# Mutations in a minibinder designed against phenylethanolamine N-methyltransferase

Target, phenylethanolamine N-methyltransferase: MSAADPNPAAGAALDSHADPGRAAVASAYQRFEPRAYLRNNYAPPRGDLSSPDGVGPWKLRCLAQTFATGEVSGRTLIDIGSGPTIYQLLSACTHFEDITMTDFLEANRQELGLWLREEPGAFDWSTYSQHVCLIEGKGELWQEKERQLRARVKRVLHIDVHQPQPLGAGSLAPLPADALVSAFCLEAVSPDLASFQRALDHITTLLRPGGHLLLIGALEESWYLAGEARLVVVPMCKEEVMDALVRSGYEVRDLRTYAMPACLQTGVDDVKGIFFAWAQKKVGV

Starting design, a 90-residue minibinder: MSLLERFLSDDFDIDDLDLEDDEEIEEAFEEIAEEVLEEVKGSSPEKRKLAAAILKIQGVNLREAMEIGSVEMVRNILEMFRNAVRGLLR

Predicted structure:
Amino acid sequence: MSAADPNPAAGAALDSHADPGRAAVASAYQRFEPRAYLRNNYAPPRGDLSSPDGVGPWKLRCLAQTFATGEVSGRTLIDIGSGPTIYQLLSACTHFEDITMTDFLEANRQELGLWLREEPGAFDWSTYSQHVCLIEGKGELWQEKERQLRARVKRVLHIDVHQPQPLGAGSLAPLPADALVSAFCLEAVSPDLASFQRALDHITTLLRPGGHLLLIGALEESWYLAGEARLVVVPMCKEEVMDALVRSGYEVRDLRTYAMPACLQTGVDDVKGIFFAWAQKKVGV
Amino acid sequence: MSLLERFLSDDFDIDDLDLEDDEEIEEAFEEIAEEVLEEVKGSSPEKRKLAAAILKIQGVNLREAMEIGSVEMVRNILEMFRNAVRGLLR
């Protein structure tokens, strides 16, 4: 898919008690190529933000609209399975002073580092930053948006969503977090719905009661490409996403879907749609 | 005073619109959009393109908020739209 997410979880599937399906997922991710993933999903045509009907603009609006409510706020936020992308944090960074980005793959964390340190060869997110500034309507320069995000990302950590403590014991991230964001992670690292459910349960332990989760993912996707890697995705429908969130102890505040148009079905995946969910962890869970 | 001038006025309260009345909100947006396009008609091609982009993006924002049915989101989107138009016409 469009905006289909690289997998943070590969290491966990290698333990001696791992489900064979998770071991296969982990093995496939060893060949994941961040640059190919970025080209496939964030360069044109999917990265063409000129039409509001595109998948990129849709995702950015969902995020901007949700943060504009003022209800998703706090000091700390964790981005679960960031992959090599930062667009998912462009609206969030105004509302949280301490942001942790995470991914299982060292290659993805290295790619994020290039952008965060403004190194030559980093992927160019400026069209995304410009678009978010237009959506938010604050007259903000896109360079200031990027500066704020870079200033507020305090660390890029390893994560394995298949572990009960996804960040490990003694994590450097402030815990529990006030909010979580996760884009195209859980369905891309889980061999089936049960594994998706467990991964969701695991990351939910990182979130304070009453905190907010913004979850973006693929609908009815079974595979995607990232260079030499062909990754298996658990196909999910809107109802299965809703059920999983409720089972993990969330009140679902908003759940929207986007149908992938034919012009964006480019052969790099078989995604049929995208979901955006805003969920709030119930107090006492 | 035109609807645009009222909308941009410091005295205008967005809650003076019936935020649950989708037709009222749509009509207000369309009228304001037409006035914005008229205001920039003699401007540079770059400013006219920017105006069109703002109106297109904010129109989609507003329609999505109304479809969701959240009065709070409609209010917030109208504030975002007002700020964008203020920036455009300054």
């Amino acid at each position: 898919m469009s905006a289909a997410d690289p997998n943070p979880a590969a290491g966990a599937a290698l333990d001696s008690h791992a489900d064979p399906g998770r071991a296969a997922v982990a093995s496939a991710y060893q060949r994941f190529e961040p640059r190919a993933y970025l080209r496939n999903n964030y360069a044109p045509p999917r990265g063409d933000l000129s039409s509001p009907d595109g998948v990129g603009p849709w995702k950015l609006r969902c995020l901007a609209q949700t943060f504009a409510t003022g209800e998703v706020s706090g000091r700390t936020l964790i981005d679960i399975g960031s992959g090599p992308t930062i667009y998912q944090l462009l609206s969030a960074c105004t509302h949280f002073e301490d942001i942790t980005m995470t991914d299982f793959l060292e290659a993805n964390r290295q790619e994020l580092g290039l952008w965060l340190r403004e190194e030559p060869g980093a992927f160019d997110w400026s069209t995304y930053s410009q678009h978010v500034c237009l959506i938010e309507g604050k007259g903000e320069l896109w360079q200031e948006k990027e500066r704020q995000l870079r200033a507020r990302v305090k660390r890029v950590l390893h994560i394995d969503v298949h572990q009960p403590q996804p960040l490990g014991a003694g994590s450097l991230a402030p815990l529990p977090a006030d909010a979580l964001v996760s884009a195209f992670c859980l369905e891309a690292v889980s061999p089936d719905l049960a594994s998706f459910q467990r991964a969701l349960d695991h990351i939910t332990t990182l979130l304070r009661p009453g905190g907010h989760l913004l979850l973006i993912g693929a609908l009815e996707e079974s595979w995607y490409l990232a260079g030499e890697a062909r990754l298996v995705v658990v196909p999910m429908c809107k109802e299965e996403v809703m059920d999983a969130l409720v089972r993990s102890g969330y009140e679902v505040r908003d759940l929207r879907t986007y149908a992938m148009p034919a012009c964006l079905q480019t052969g790099v995946d078989d995604v049929k749609g995208i979901f955006f969910a805003w969920a709030q962890k119930k107090v006492g869970v | 005073m035109s609807l645009l001038e009222r909308f941009l006025s410091d005295d205008f309260d967005i809650d003076d619109l019936d935020l649950e009345d989708d037709e009222e909100i749509e009509e207000a947006f369309e009228e304001i959009a037409e006035e914005v396009l008229e205001e920039v008609k003699g401007s540079s091609p770059e400013k006219r393109k920017l105006a069109a982009a703002i109106l297109k993006i904010q129109g989609v924002n507003l329609r999505e908020a109304m479809e969701i049915g959240s009065v709070e989101m409609v209010r917030n989107i109208l504030e975002m739209f007002r700020n964008a138009v203020r920036g455009l016409l300054r």

The target site was largely helical. It included a stretch from Arg61 to Thr69 and another from His131 to Glu136, together with the loop residues Pro52 and Gly137 and the strand residue Arg256. The binder faced it with its third and fourth helices, making nonpolar contacts, hydrogen bonds and a salt bridge from its Glu64 to target Arg61.

All structures and binding effects reported here were computed, not measured. Each variant was made from the best design so far, called the reference, and compared with it.

## Val60→Trp

Binder Val60, in the third helix, rested against target Pro52 and Arg61. Were the binder to take on Val60→Trp, the predicted result would be a large loss of binding.

The variant could not be placed reliably on the target. A space suited to valine probably could not accommodate the much larger indole ring. The starting design remained the reference.

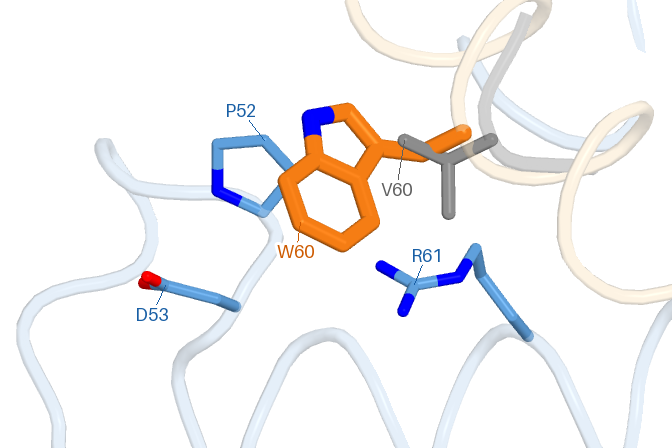
Val60→Trp, with the old side chain in gray, the new one in orange, and target Pro52, Asp53 and Arg61 in blue. The close-ups each come from a single predicted structure, whose polar contacts are dashed; the text counts only contacts that most of the models share.

## Met80→Gly

Binder Met80, in the fourth helix, lay against target Ile135 and Glu136. With Met80→Gly, the binder was predicted to end up binding about as well as before.

The binder shifted, and the backbone of its Gly80 formed a hydrogen bond with that of target Gly137. Binder Gln58 gained contact with target Leu134, as did binder Asn61 and Glu64 with target Arg61. Target Ile135, however, lost its contact with binder Ile57 and its hydrogen bond to binder Gln58. These gains and losses may have cancelled out, and the mutation was not kept.

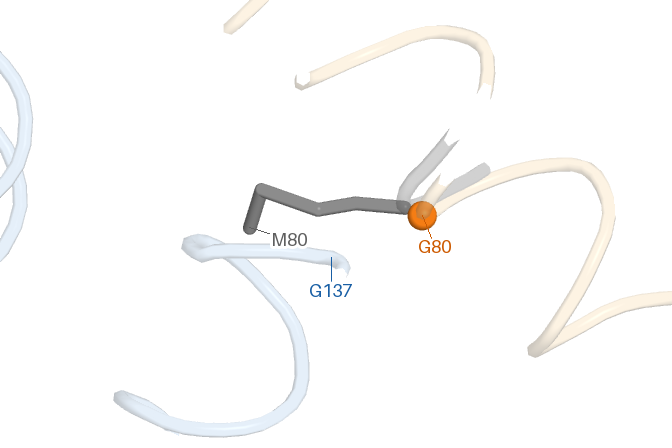
Met80→Gly beside target Gly137, with the old binder laid onto the new pose.

## Ile77→Tyr

Binder Ile77, in the fourth helix, only grazed target Gln65. The Ile77→Tyr change was computed to hurt binding severely.

No dependable arrangement of the complex emerged. Since isoleucine had little direct contact to lose, the bulky phenol ring may have crowded the interface or disturbed the binder's own helix packing. Isoleucine was retained.

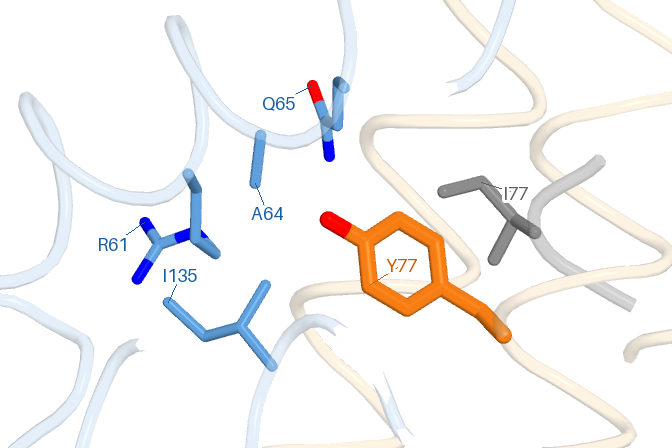
Ile77→Tyr with target Arg61, Ala64, Gln65 and Ile135.

## Asn61→Leu

Binder Asn61, in the third helix, formed a hydrogen bond with target Gln65. Introduced into the reference, Asn61→Leu produced a large loss in predicted binding.

The variant's position on the target was uncertain. Leucine is similar to asparagine in shape, but its side chain cannot form hydrogen bonds, which suggested that the polar amide mattered here. The reference was unchanged.

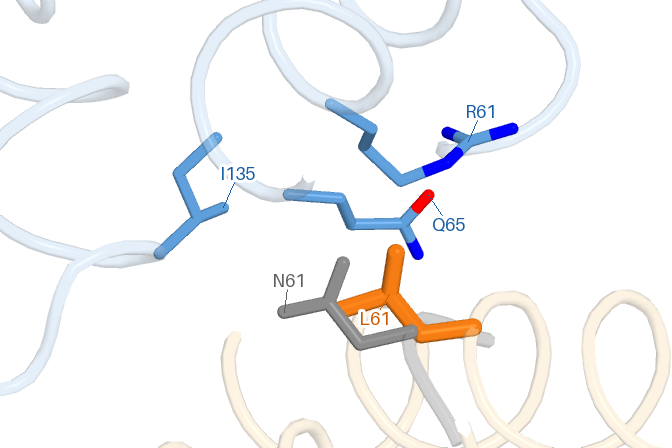
Asn61→Leu with target Arg61, Gln65 and Ile135.

## Lys56→Arg

Binder Lys56, in the third helix, leaned on target Pro52. The Lys56→Arg variant was predicted to be practically indistinguishable from the reference in binding.

Arginine kept the proline contact and added a hydrogen bond to the backbone of target Ser50. That bond may have done no more than repay the cost of displacing water and ordering a flexible side chain. The mutation was not carried forward.

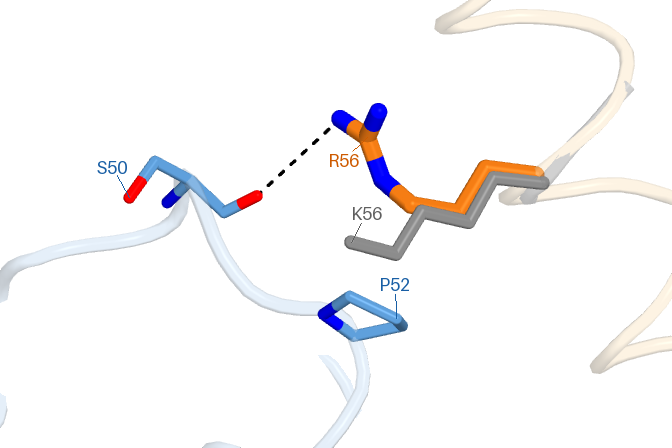
Lys56→Arg beside target Ser50 and Pro52.

## Met73→Asp

Binder Met73, in the fourth helix, made glancing contact with target Gln65, Thr69 and Arg256. If the binder carried Met73→Asp, the expected result would be a large drop in binding.

The modelled complex was too uncertain for new contacts to be assigned. A short, charged aspartate would probably be costly to shield from water in a space that had held a long, nonpolar side chain. Methionine stayed.

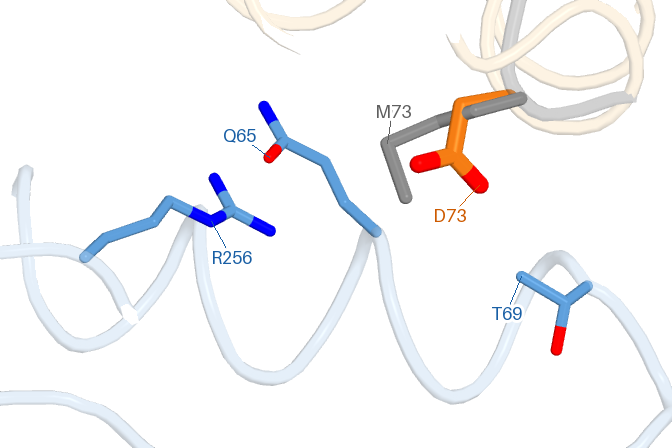
Met73→Asp with target Gln65, Thr69 and Arg256, the variant laid onto the earlier design's pose.

## Met80→Trp

Binder Met80 still contacted target Ile135 and Glu136 in the reference. As for Met80→Trp, the binder ended up binding far better in the prediction.

Tryptophan preserved both contacts and also reached target Ala64 and Ala68, while binder Met73 settled against target Thr69. The broad indole ring thus spanned both helical stretches of the site, probably burying nonpolar surface over the two small alanines. Methionine had not bridged this gap, which could explain why exchanging it for glycine had mattered little. This variant became the reference.

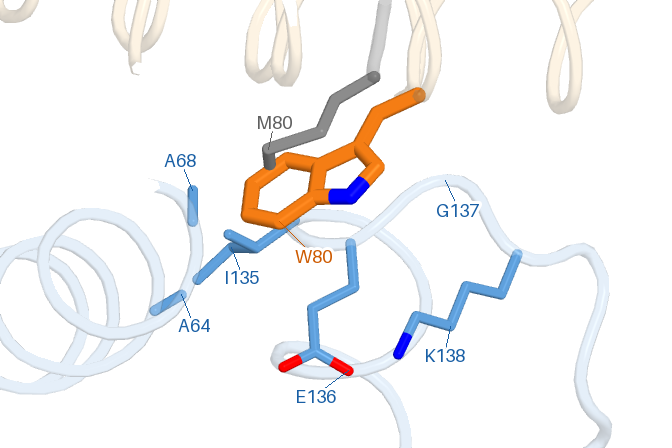
Met80→Trp with target Ala64, Ala68, Ile135, Glu136, Gly137 and Lys138.

## Gln58→His

Binder Gln58, in the third helix, formed hydrogen bonds with the backbone of target Leu134 and Ile135. The Gln58→His change hurt predicted binding substantially.

Histidine held the bond to target Ile135 but not the one to Leu134. Binder Asn61 gained contact with target Arg61 and a hydrogen bond from its own backbone to target Gln65, apparently without compensating. The rigid imidazole probably could not match the reach and geometry of the glutamine amide. Glutamine was retained.

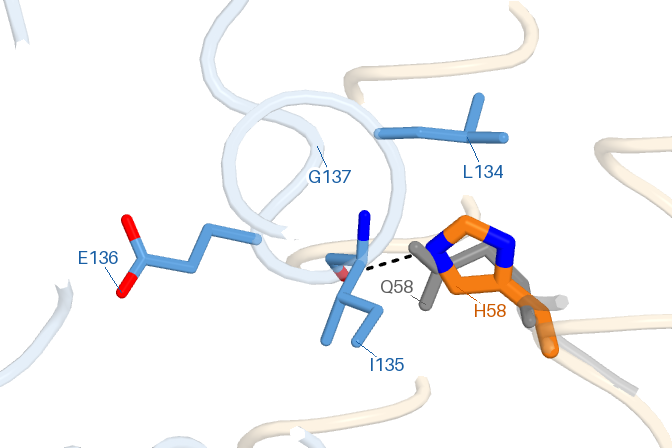
Gln58→His with target Leu134, Ile135, Glu136 and Gly137.

## Asn61→Ser

In the Trp80 reference, binder Asn61 was hydrogen-bonded to both target Gln65 and the backbone of target Ile135. Placed in this design, Asn61→Ser produced a steep fall in computed binding.

Serine made neither bond and merely brushed target Arg61 and Gln65. Together with the leucine variant, this suggested that the position needed both polarity and reach: leucine lacked the first and serine the second. The mutation was discarded.

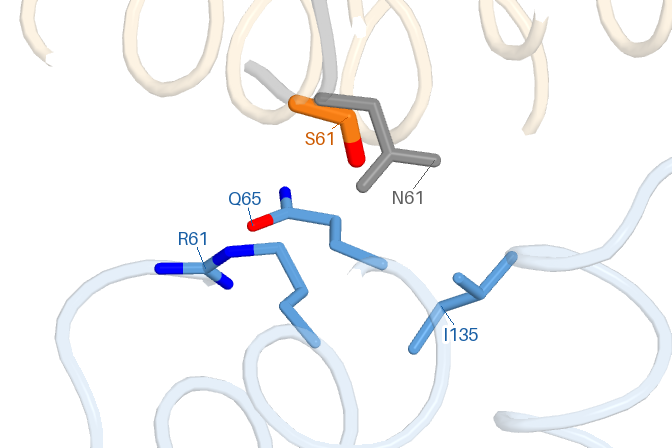
Asn61→Ser with target Arg61, Gln65 and Ile135.

## Asn83→Thr

Binder Asn83, in the fourth helix, had only marginal contact with target Gly137. The Asn83→Thr variant was predicted to bind far more loosely than the reference.

It had no well-defined placement on the target. Threonine's branched side chain tends to be unfavorable in helices, but the sparse original contact did not explain a loss this large. Asparagine stayed.

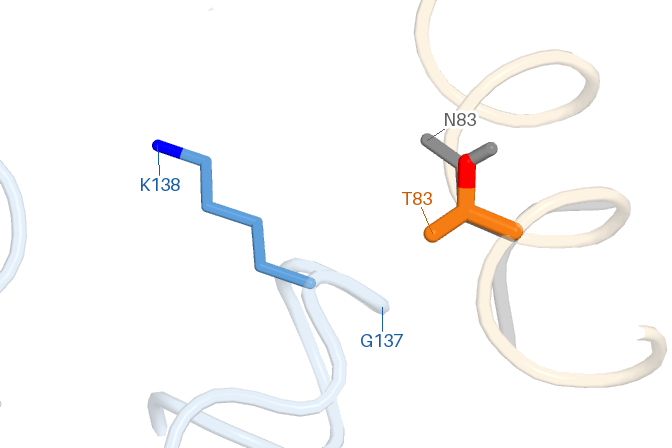
Asn83→Thr with target Gly137 and Lys138, the variant laid onto the earlier design's pose.

## Asn83→Ala

The same binder asparagine, just within reach of target Gly137, was next changed to alanine. Were the binder to adopt Asn83→Ala, the modelled result would be much weaker binding.

Alanine touched target Gly137 just as lightly, so the contacts again gave no explanation. Because alanine favors helices, poor helix formation could not account for both variants. The asparagine amide may have had a role not evident at the interface, and it was retained.

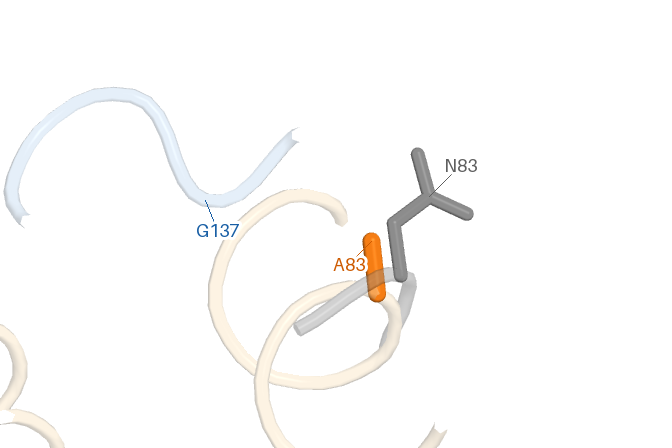
Asn83→Ala beside target Gly137.

## Glu72→Asn

Binder Glu72, in the fourth helix, sat against target Thr69. With Glu72→Asn, the binder ended up with better predicted binding.

Asparagine maintained the contact with target Thr69, whereas binder Met73 lost its own contact with that residue. No new interaction explained the gain, although a shorter, neutral side chain may have been easier than a carboxylate to accommodate beside threonine. The variant, carrying both Asn72 and Trp80, became the reference.

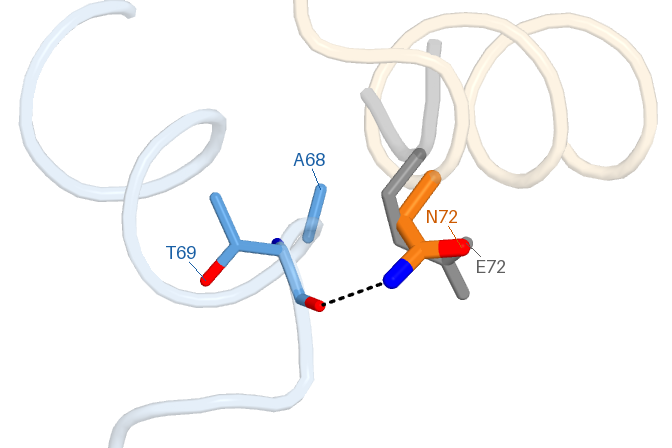
Glu72→Asn with target Ala68 and Thr69.

## Met73→Gln

In the updated reference, binder Met73 lay against target Gln65. The Met73→Gln change was predicted to weaken binding greatly.

No reliable binding geometry was obtained. Glutamine is uncharged and about as long as methionine, so charge and shortness alone could not explain both this result and that for aspartate. The likelier common cause was the loss of nonpolar character. The mutation was not kept.

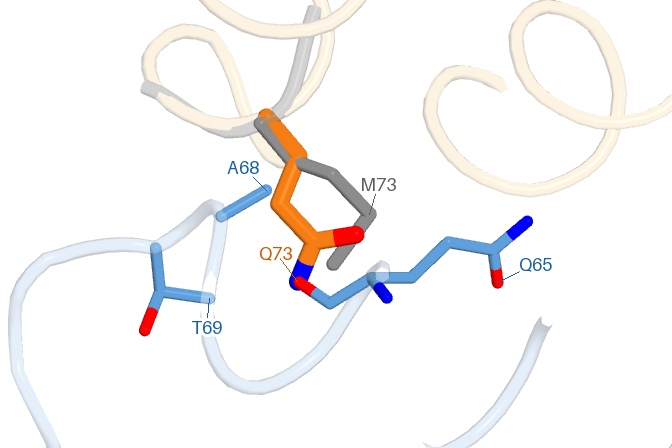
Met73→Gln with target Gln65, Ala68 and Thr69, the variant laid onto the earlier design's pose.

## Ala52→Ile

Binder Ala52, in the third helix, had no consistent contact with the target. Introduced into the reference, Ala52→Ile produced essentially no net change in predicted binding.

Isoleucine did not engage the target either. Elsewhere, binder Met73 regained contact with target Thr69, binder Lys56 lost contact with target Pro52, and binder Glu64 no longer lay closely against target Arg61. The position was probably too far from the interface for added bulk to matter, and alanine was retained.

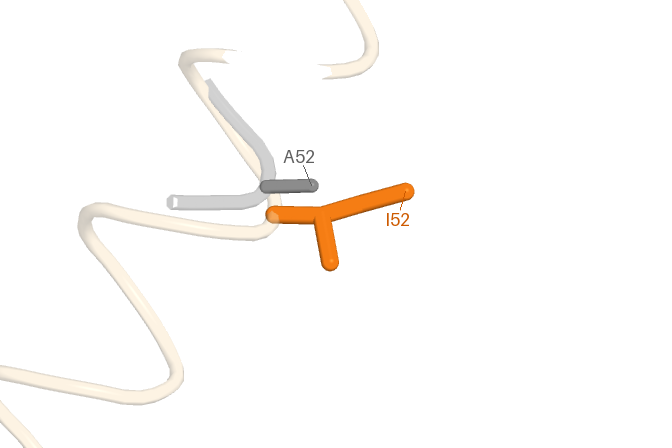
Ala52→Ile, with no target residue close enough to be drawn.

## The resulting design

The best design carried Glu72→Asn and Met80→Trp. It was predicted to bind far better than the starting design, and its interface was modelled with confidence.

Final sequence: MSLLERFLSDDFDIDDLDLEDDEEIEEAFEEIAEEVLEEVKGSSPEKRKLAAAILKIQGVNLREAMEIGSVNMVRNILEWFRNAVRGLLR

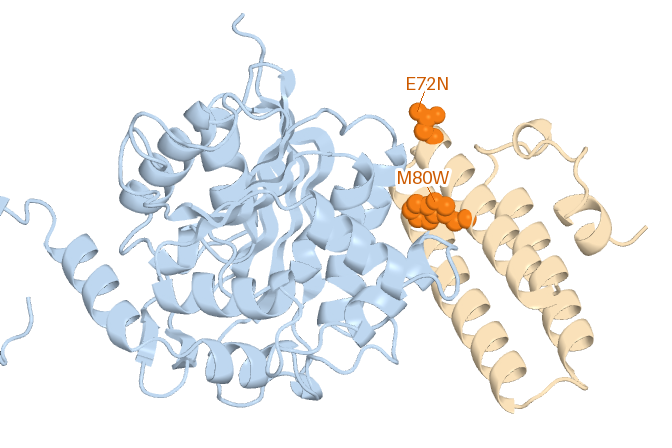
The whole final complex, with the target in pale blue, the binder in pale orange, and the side chains introduced by Glu72→Asn and Met80→Trp as orange spheres.

## What the predictions favored for this target

On the binder's fourth helix, the predictions favored a large aromatic residue at position 80, where tryptophan linked target Ala64 and Ala68 with Ile135 and Glu136. They also favored nonpolar methionine at 73, neutral asparagine over glutamate at 72 and, for unclear reasons, asparagine at 83.

On the third helix, they favored amides of suitable length: binder Gln58 for the backbone of target Leu134 and Ile135, and binder Asn61 for target Gln65 and the Ile135 backbone. Compact valine was preferred to tryptophan at binder position 60, while lysine and arginine served about equally at 56. Binder Ile57, Ile68 and Ala84 supplied further nonpolar contacts, Glu64 the salt bridge and Asn76 a hydrogen bond, but none of these was varied.

The predictions argued against bulky aromatics at binder positions 60 and 77, polar replacements at 73, and giving up the amides at 58, 61 and 83. Light contact with the target did not make a position safe to change, and an added hydrogen bond did not ensure a gain. Extra bulk improved predicted binding only where it bridged the two helical stretches of the site.